# A minibinder for Nitrososphaerota precorrin-2 dehydrogenase

## The covered surface

The binder covers a broad surface of precorrin-2 dehydrogenase from Nitrososphaerota, made up of the N-terminal helix, an exposed β-strand and the helices that follow it. Hydrophobic side chains on this surface are bordered by many lysines and arginines. All structures and binding outcomes described here come from computation, not measurement.

Target sequence: MATTTDKVLNRKIVEKARKMKSYAYASDDPEISDFSHPSVINIADTVQVGISTGGSSPAMARKIKIKTESFLKKNISSEDIYQIKLQKFARIEAKQVLSTQLDRKKFLYGVMNDKRVKGLLKEGKYKMAQGRVKKMLRKLT

Starting sequence of the 92-residue binder: HPPGGRVRERYVHRFRISLEDVRRVARRSRGDEEAAERLFDRALLSAPRKMLRIIRSLPGSGIPIVLTVNDVRMLPDVALEFEFVFDVSYNA

Predicted structure:
């Protein structure tokens, strides 16, 4: 059952979303904003995320970008970074011997989920993880 | 050379603020404005949490993610619903 307090808070949340939209238009120069060129969040030159509005809310987009960047920088680990780097390596290796995108995708998921790879990356043994990837690829051919 | 290309996927993430959440936050807040701000910020934080899960789940490299935030809906039995759309492409 919705109470009077619940209804008041719901309206305030909706109004905050609308005020942020209205405030952004009043305070921003569209030529300076990143509407046409979404800002890129870059973490360790490995993770790149673009944030763009699908609507007309540049203040909401900026708030989401700030929160997203802070969250990702706090929560992306060195293991995450090395897994992304290993995926690039694995893709380059897989393209040489696996001819279809489906087969390459299956292999790359296999690498991502492999317990031996995960263990090596946790221990900082990236070169050994690359070797494991090559071994896994050889078993498919 | 084998055929390559970018894979494109779309994820829709809907985050609901429940009536229980509204009541809980209201009790711990110094007023309606603070409660509304806390609930709004919680909804916005749900988007980067989903984004991290997507980043960890995608093969390959060069993961551009375009986030689109749609309007908020009021629902009869649920306080509010936010809809976030992630358009993702990656090399496989």
């Amino acid at each position: 059952m919705a109470t009077t307090t619940d209804k008041v808070l719901n309206r305030k949340i909706v109004e905050k979303a609308r005020k942020m939209k209205s405030y952004a238009y009043a305070s921003d120069d569209p030529e300076i904003s990143d509407f046409s060129h979404p800002s890129v969040i870059n973490i360790a030159d490995t993770v790149q995320v673009g944030i763009s509005t699908g609507g007309s809310s540049p203040a909401m987009a900026r708030k989401i970008k700030i929160k997203t960047e802070s969250f990702l920088k706090k929560n992306i680990s060195s293991e995450d970074i090395y897994q992304i780097k290993l995926q690039k390596f694995a893709r380059i290796e897989a393209k040489q011997v696996l001819s279809t995108q489906l087969d390459r995708k299956k292999f790359l998921y296999g690498v991502m989920n492999d317990k031996r790879v995960k263990g090596l990356l946790k221990e900082g043994k990236y070169k050994m993880a690359q070797g494991r990837v090559k071994k896994m690829l050889r078993k498919l051919t | 050379h084998p055929p390559g290309g970018r894979v494109r996927e779309r994820y829709v993430h809907r985050f609901r603020i429940s009536l229980e959440d509204v009541r809980r936050v209201a009790r711990r807040s110094r007023g309606d404005e603070e409660a509304a701000e806390r609930l709004f910020d919680r909804a916005l934080l749900s988007a980067p949490r989903k984004m991290l899960r997507i980043i960890r789940s995608l093969p390959g490299s060069g993961i551009p993610i375009v986030l689109t935030v749609n309007d908020v809906r009021m629902l009869p039995d649920v306080a509010l619903e936010f809809e976030f759309v992630f358009d993702v492409s990656y090399n496989a």

The binder's second helix runs across the target, from Leu9 and Ile13 past Ile64 and Phe71 to Val47. Its second strand lies against the target strand at Gly50, while its first helix and its third and fourth strands meet the target's N-terminal helix. Each variant is made from, and compared with, the template, which is the best design up to that point. Changes always refer to binder residues.

## Around the target's strand

Following Ile55Val + Leu80Ala, the complex is predicted to be far less stable. In the template, Ile55 in helix 2 rests on target Val47, and Leu80 in strand 4 covers target Asn10, Ile13 and Val14. The variant has no reliable pose, so its contacts are unknown. Both changes shorten a hydrophobic side chain and may leave gaps, but their effects cannot be separated. The template stays.

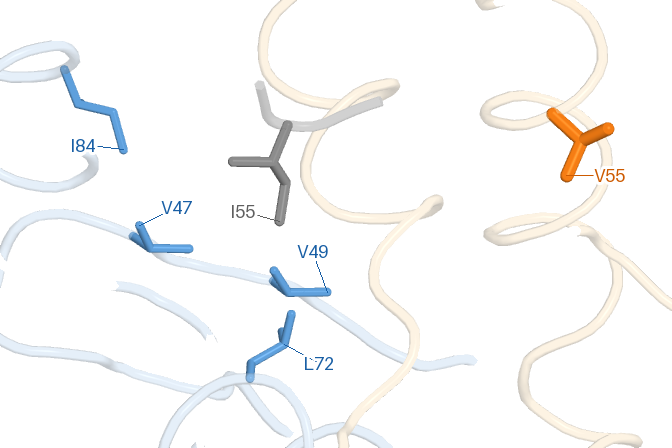
Ile55Val overlaid on the template's pose near target Val47, Val49, Leu72 and Ile84, with the old side chain gray, the new one orange and target residues blue. In every panel, a dashed line is a polar contact in that particular model; the text counts only contacts that most of the models share.

With Ile65Ala, the binder is expected to bind much less readily. This strand 2 residue keeps its backbone hydrogen bond to target Gly50. Elsewhere a few contacts form, while binder Phe40 leaves target Lys63 and binder Val69 leaves target Ile64. Alanine has less hydrophobic bulk and a weaker preference for strands, so the likely cost is in support for the paired strand. The change is dropped.

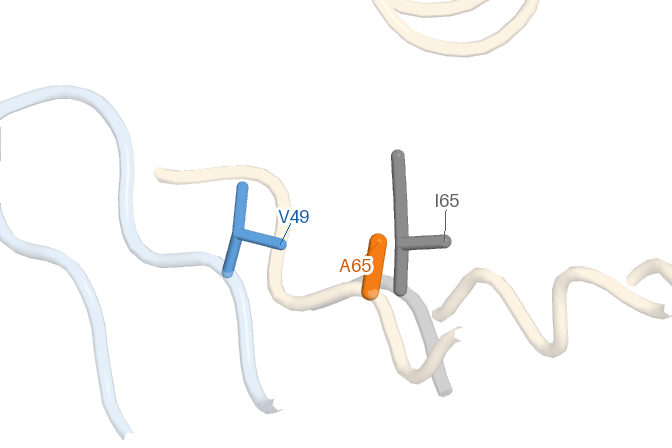
Ile65Ala beside target Val49.

## The N-terminal regions of both chains

Here Leu39Lys keeps predicted binding about steady. Leu39 in helix 2 lies against target Ile13, whereas the lysine finds no lasting partner, as might be expected of a charge beside a hydrocarbon side chain. Binder helix 1 trades contacts at target Ala2 and Asp6 for others at Leu9 and Asn10. The Leu39 contact appears dispensable, but nothing is gained and leucine stays.

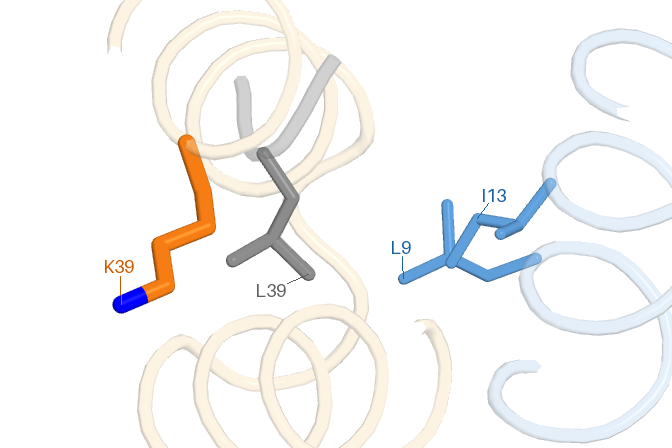
Leu39Lys with target Leu9 and Ile13.

The binder is changed by Leu19Phe + Leu80Gln, and a large impairment of binding is predicted. Leu19 in helix 1 originally sits against target Ala2 and Asp6, and Leu80 against target Asn10, Ile13 and Val14. The variant cannot be placed with confidence. A ring may crowd the first site, or an amide may suit the largely hydrophobic second site poorly. Neither change is kept.

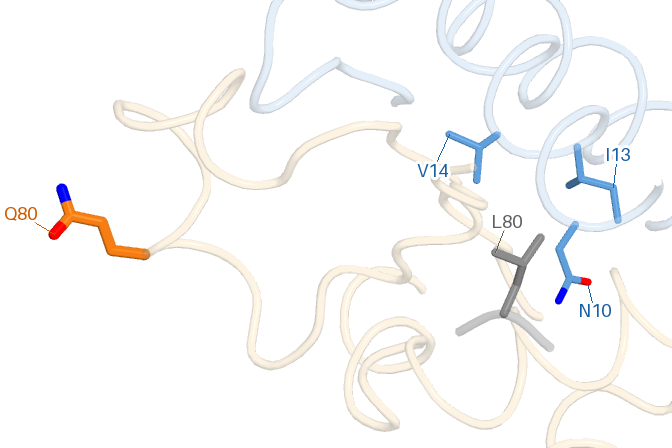
Leu80Gln overlaid on the template's pose, with target Asn10, Ile13 and Val14.

Following Pro2Arg, the modelled complex is about equally stable. The proline, in the binder's N-terminal loop, has no persistent target contact, and arginine only grazes target Lys95. A positive side chain has little to gain beside a lysine, and the template is unchanged.

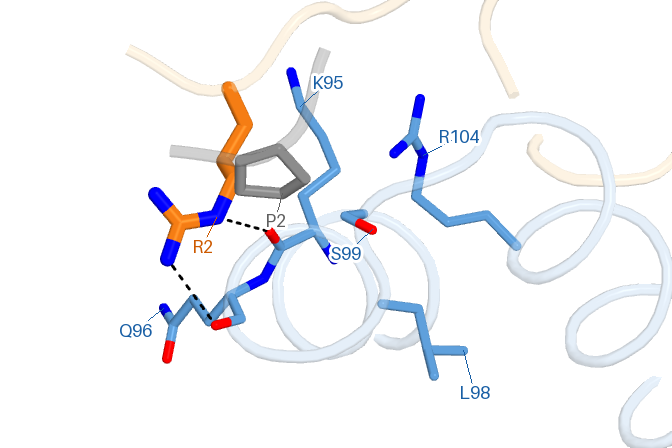
Pro2Arg near target Lys95, Gln96, Leu98, Ser99 and Arg104.

## Helix 2 and its surroundings

Carrying Pro48Gln, the binder is predicted to bind more readily. Pro48 lies within helix 2, against target Thr68 and Phe71. Glutamine keeps both contacts and adds a hydrogen bond to Thr68. Binder Phe40, Leu45 and Met51 also gain contacts with target Ile64, Phe71 and Leu72 respectively, although some along the target's N-terminal helix are lost. Proline lacks the backbone NH that a helix uses for hydrogen bonding, so replacing it may let this helix sit better, and the new side-chain bond may contribute. This variant becomes the template.

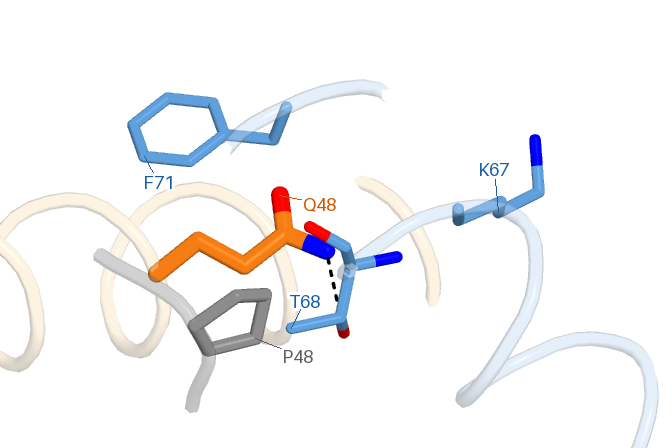
Pro48Gln with target Lys67, Thr68 and Phe71.

Here Asp32Leu leaves computed binding roughly level. Asp32, early in helix 2, lies against target Lys12. Leucine keeps that contact and also reaches target Ile13. The added hydrophobic contact may be offset by removing a negative charge near a lysine. The template keeps its aspartate.

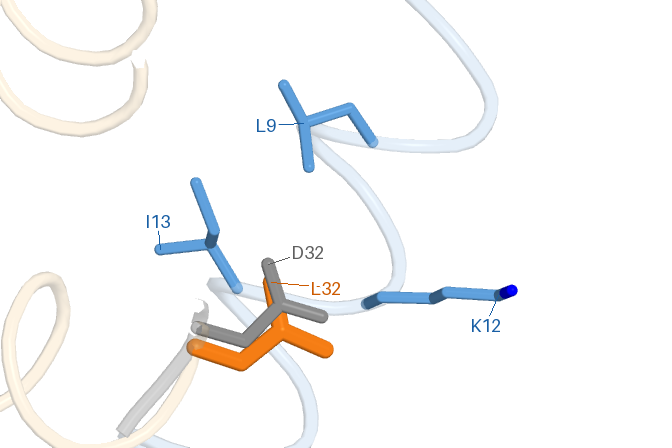
Asp32Leu with target Leu9, Lys12 and Ile13, the old binder overlaid on the new pose.

The binder is changed by Leu39Val + Leu80Met, with no clear net effect on predicted binding. In the current template, Leu39 only brushes target Ile13, and Leu80 brushes target Asn10 and Ile13. Val39 sits more firmly on Ile13, and Met80 covers Ile13 and Val14, but binder Asp41 loses its salt bridge to target Lys63. These hydrophobic replacements appear to suit the patch about as well as the leucines, and neither is adopted.

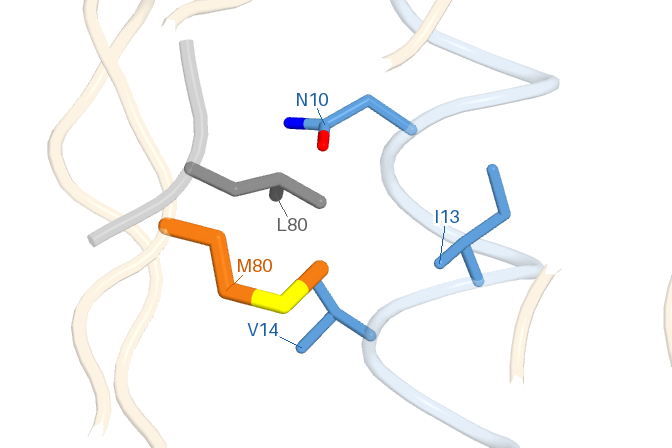
Leu80Met with target Asn10, Ile13 and Val14.

## Charged contacts and the rim

Following Arg23Leu + Gly60Ser, the predicted stability of the complex is about the same. Arg23 in helix 1 forms a salt bridge with target Asp6, which leucine can only lean against. In the loop after helix 2, Gly60 lightly contacts target Ile84 and Gln87, and serine lightly contacts target Ile84 and Arg91. Binder Pro59 gains a backbone hydrogen bond to that arginine. The Asp6 bridge seems replaceable, at least in this combination. The template stays.

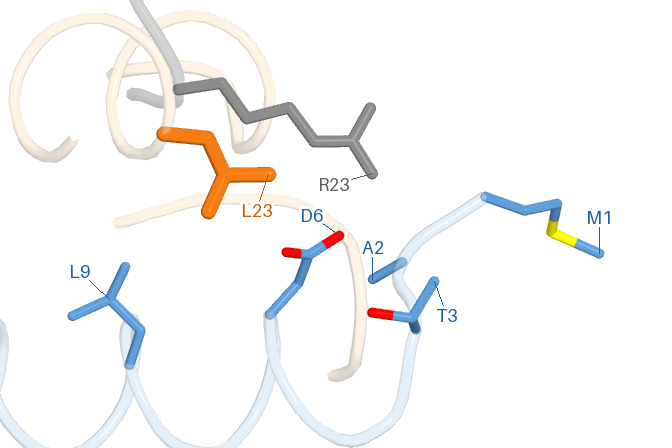
Arg23Leu near target Met1, Ala2, Thr3, Asp6 and Leu9.

With Arg56Tyr + Ile65Val, the binder is expected to bind far less readily. Arg56, at the end of helix 2, forms a salt bridge with target Asp80 and a hydrogen bond to the backbone of target Asn75. Tyrosine hydrogen-bonds to Asp80 but loses both the charge pairing and the Asn75 bond. Val65 retains the backbone bonds that Ile65 makes to target Gln48 and Gly50. The lost charge is a plausible cause, but so is the smaller side chain at 65, given the alanine result. Both changes are discarded.

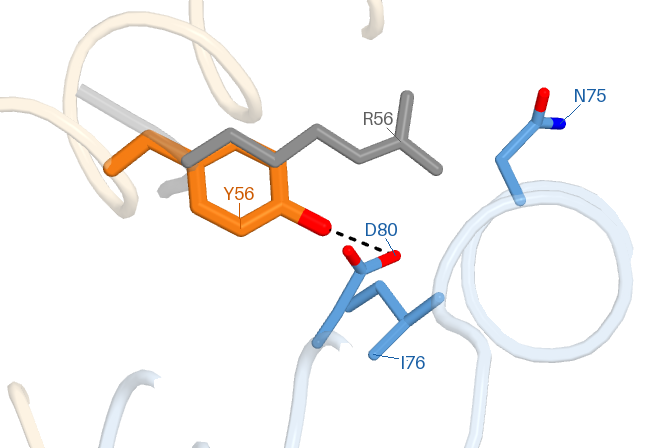
Arg56Tyr with target Asn75, Ile76 and Asp80.

Here Glu34Asp holds predicted binding about steady. Neither side chain at this helix 2 position stays in contact with the target, and the charge is conserved, so little effect is unsurprising. Glutamate remains.

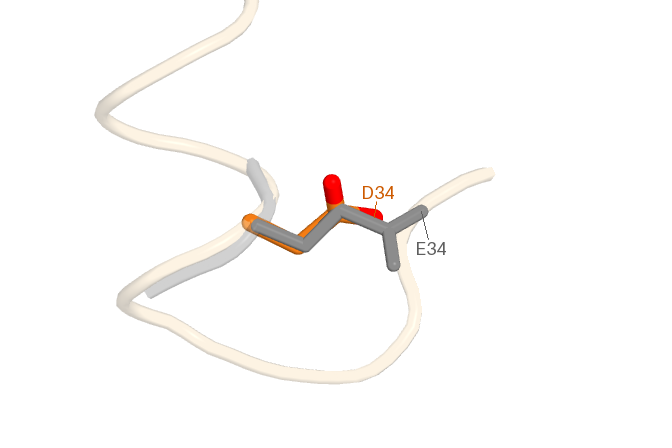
Glu34Asp, with no target residue close enough to be drawn.

The binder is changed by Gln48Met + Ala79Ile, and the computed result is essentially no net effect. Methionine lies against target Thr68 and Phe71 as glutamine does, but without the hydrogen bond to Thr68. In strand 4, Ile79 makes fuller contact with target Asn10 than alanine does. Unless Ile79 is compensating, this suggests that the earlier gain at position 48 owes more to replacing proline than to the hydrogen bond. The template keeps Gln48 and Ala79.

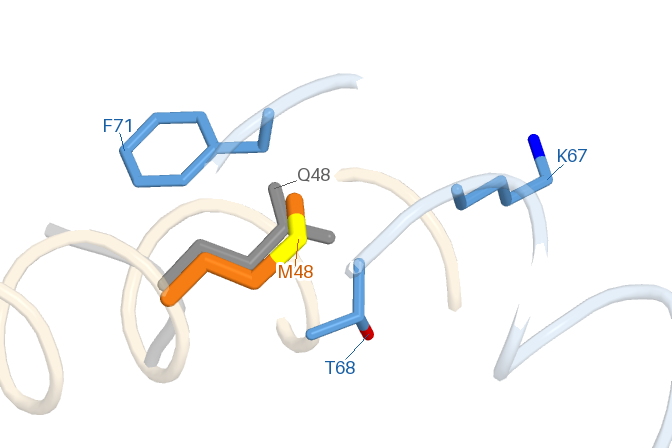
Gln48Met with target Lys67, Thr68 and Phe71.

Following Asn91Ser, the complex is predicted to be about as stable as before. Both small polar residues, in the binder's C-terminal loop, rest against target Arg91, so the contact does not seem to need the amide. The change is not carried forward.

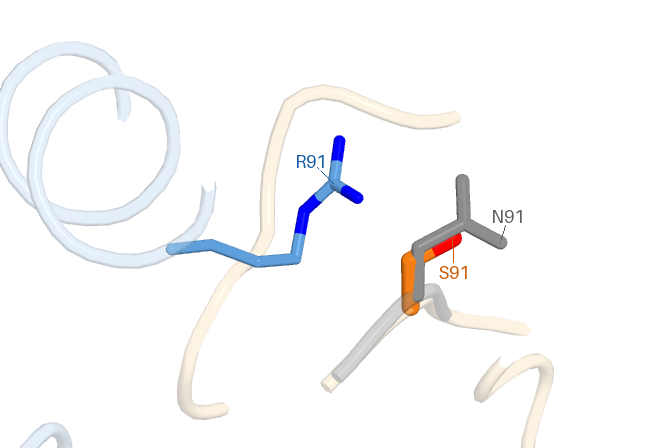
Binder Asn91Ser beside target Arg91.

## The helical face and the strand pairing

Bearing Phe40Ser + Tyr90Gln, the binder is predicted to bind much less readily. In the template, Phe40 in helix 2 lies against target Met60 and Ile64, while Tyr90 in strand 4 only skims target Lys105 and Tyr109. The variant has no dependable pose. Replacing a large ring with a small hydroxyl-bearing side chain at a hydrophobic patch is the likelier cause, although Tyr90 could also matter to the binder's fold. The template stays.

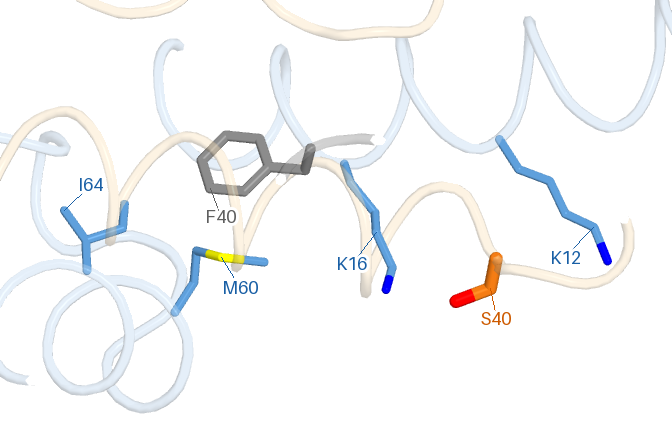
Phe40Ser overlaid on the template's pose, with target Lys12, Lys16, Met60 and Ile64.

Here Asp32Leu + Pro64Val raises predicted binding. Leu32 lies against target Lys12, as aspartate does, and Val64 in strand 2 is only lightly in contact with target Gln48, as proline is. The new contacts come from the neighbouring binder Ile63, which settles against target Val47 and Ile84. Binder Asp41 loses contacts with target Lys63 and Lys67, as it also does in neutral and weaker variants.

Asp32Leu alone has little effect on this same template, which points to Pro64Val, either by itself or together with Leu32. Valine favors strands and restores a backbone NH, so it may regularize the strand and position Ile63 better. Both changes enter the template.

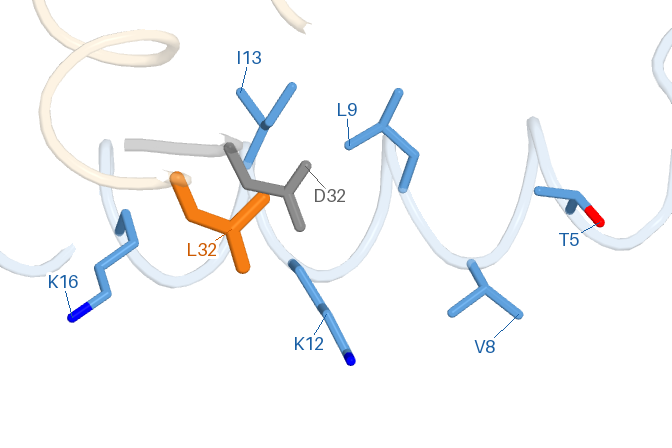
Asp32Leu near target Thr5, Val8, Leu9, Lys12, Ile13 and Lys16.

The binder is changed by Leu58Ile + Leu67Ile, and no net effect on binding is predicted. Either residue at loop position 58 makes only marginal contact with target Met112. In strand 2, Ile67 preserves the backbone bonds to target Gly50 and Ser52 and the contact with target Ile51, and also reaches target Val49. Binder Met51 meanwhile leaves target Thr68. The swaps conserve size and hydrophobicity, which probably explains the tie. Both leucines stay.

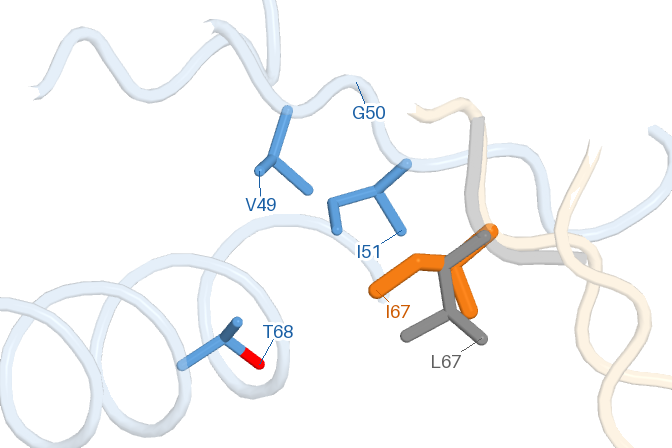
Leu67Ile with target Val49, Gly50, Ile51 and Thr68.

## Strand 4 and the loops

Following Leu80Tyr, the modelled complex is about equally stable. Leu80 in this template contacts target Asn10. Tyrosine keeps that contact, adds target Val14 and hydrogen-bonds to the backbone of target Asn10 and Arg11, while binder Met74 loses its contact with Asn10. The site accommodates a ring, but the extra bonds bring no clear advantage, perhaps because they only replace bonds to water. Leucine is retained.

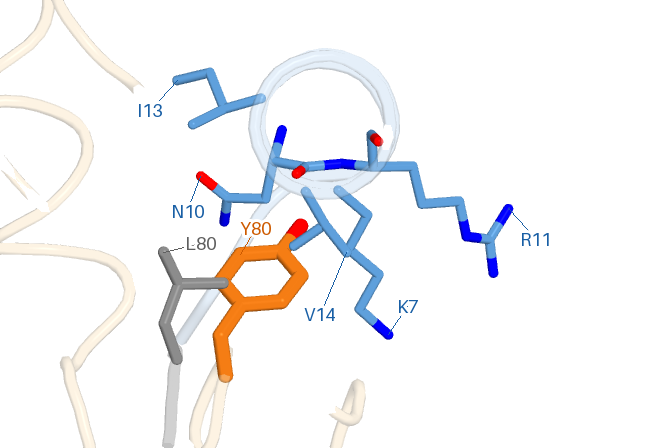
Leu80Tyr with target Lys7, Asn10, Arg11, Ile13 and Val14.

With Asp71Gln, the binder is expected to bind much as before. Asp71, in the loop after strand 2, contacts target Arg18 and forms a salt bridge with target Lys21, which the neutral glutamine only grazes. Gains elsewhere, including binder Phe40 against target Met20, may compensate, or the bridge may contribute little. The template is unchanged.

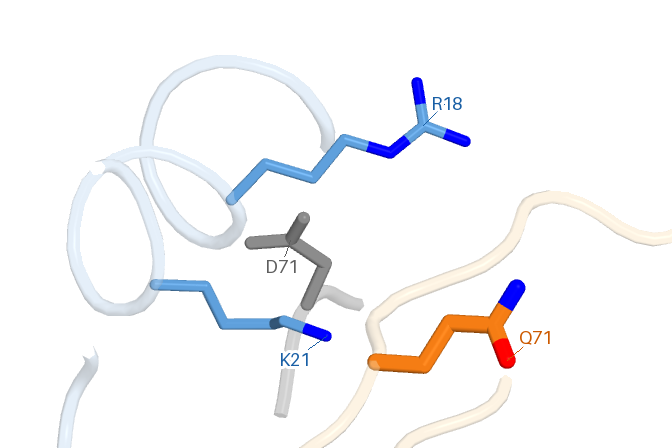
Asp71Gln with target Arg18 and Lys21.

Here Arg6Lys keeps predicted binding about the same. The change conserves a positive charge in the binder's N-terminal loop, where neither residue holds a target contact. Arginine stays.

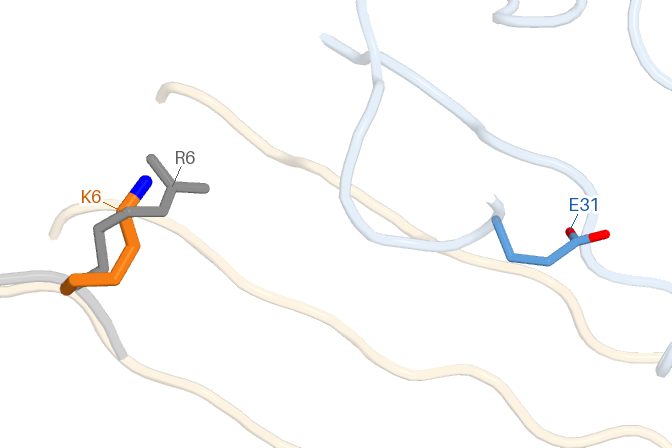
Arg6Lys near target Glu31.

## What the target wants from a binder

The best design carries Asp32Leu + Pro48Gln + Pro64Val. It is predicted to bind far better than the starting design, and its interface is modelled with confidence.

Final sequence: HPPGGRVRERYVHRFRISLEDVRRVARRSRGLEEAAERLFDRALLSAQRKMLRIIRSLPGSGIVIVLTVNDVRMLPDVALEFEFVFDVSYNA

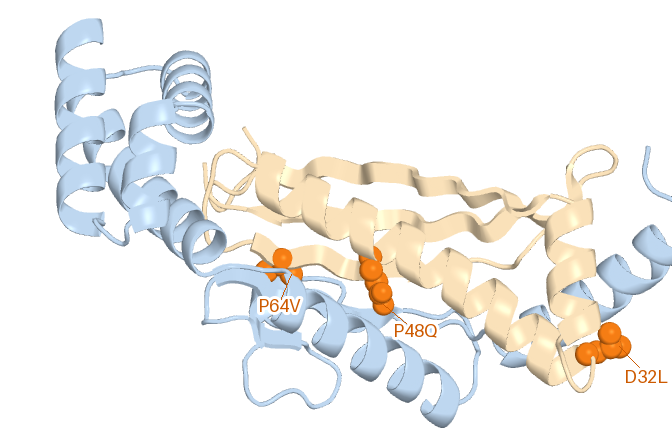
The whole final complex, with the target pale blue, the binder pale orange and the side chains that differ from the start as orange spheres.

The predictions favor a helix and an adjoining strand with no proline at binder position 48 or 64. Along the helix, Phe40, Leu44, Leu45, Met51, Leu52 and Ile55 present hydrophobic side chains to target Ile64, Phe71, Leu72, Val49 and Val47. Position 48 takes a long, helix-compatible residue against target Thr68 and Phe71, either glutamine or, in the one pairing tried, methionine. Arg56 is worth keeping opposite target Asp80, although its contribution is not isolated.

In the strand, binder residues 63, 65, 67 and 69 pair through the backbone with the target from Thr46 to Ser52. The models favor valine at 64, isoleucine at 65 and leucine or isoleucine at 67. At position 80, facing the target's N-terminal helix, large and mostly nonpolar residues fare about equally: leucine, methionine and tyrosine.

The clearest thing to avoid is shrinking Ile65. Small or polar replacements at 40, 55 and 80 are also suspect, though each comes paired with another change. At the rim, extra contacts and the salt bridges to target Asp6 and Lys21 make little predicted difference, so the models give priority to a well-formed helix and strand and the hydrophobic side chains they hold in place.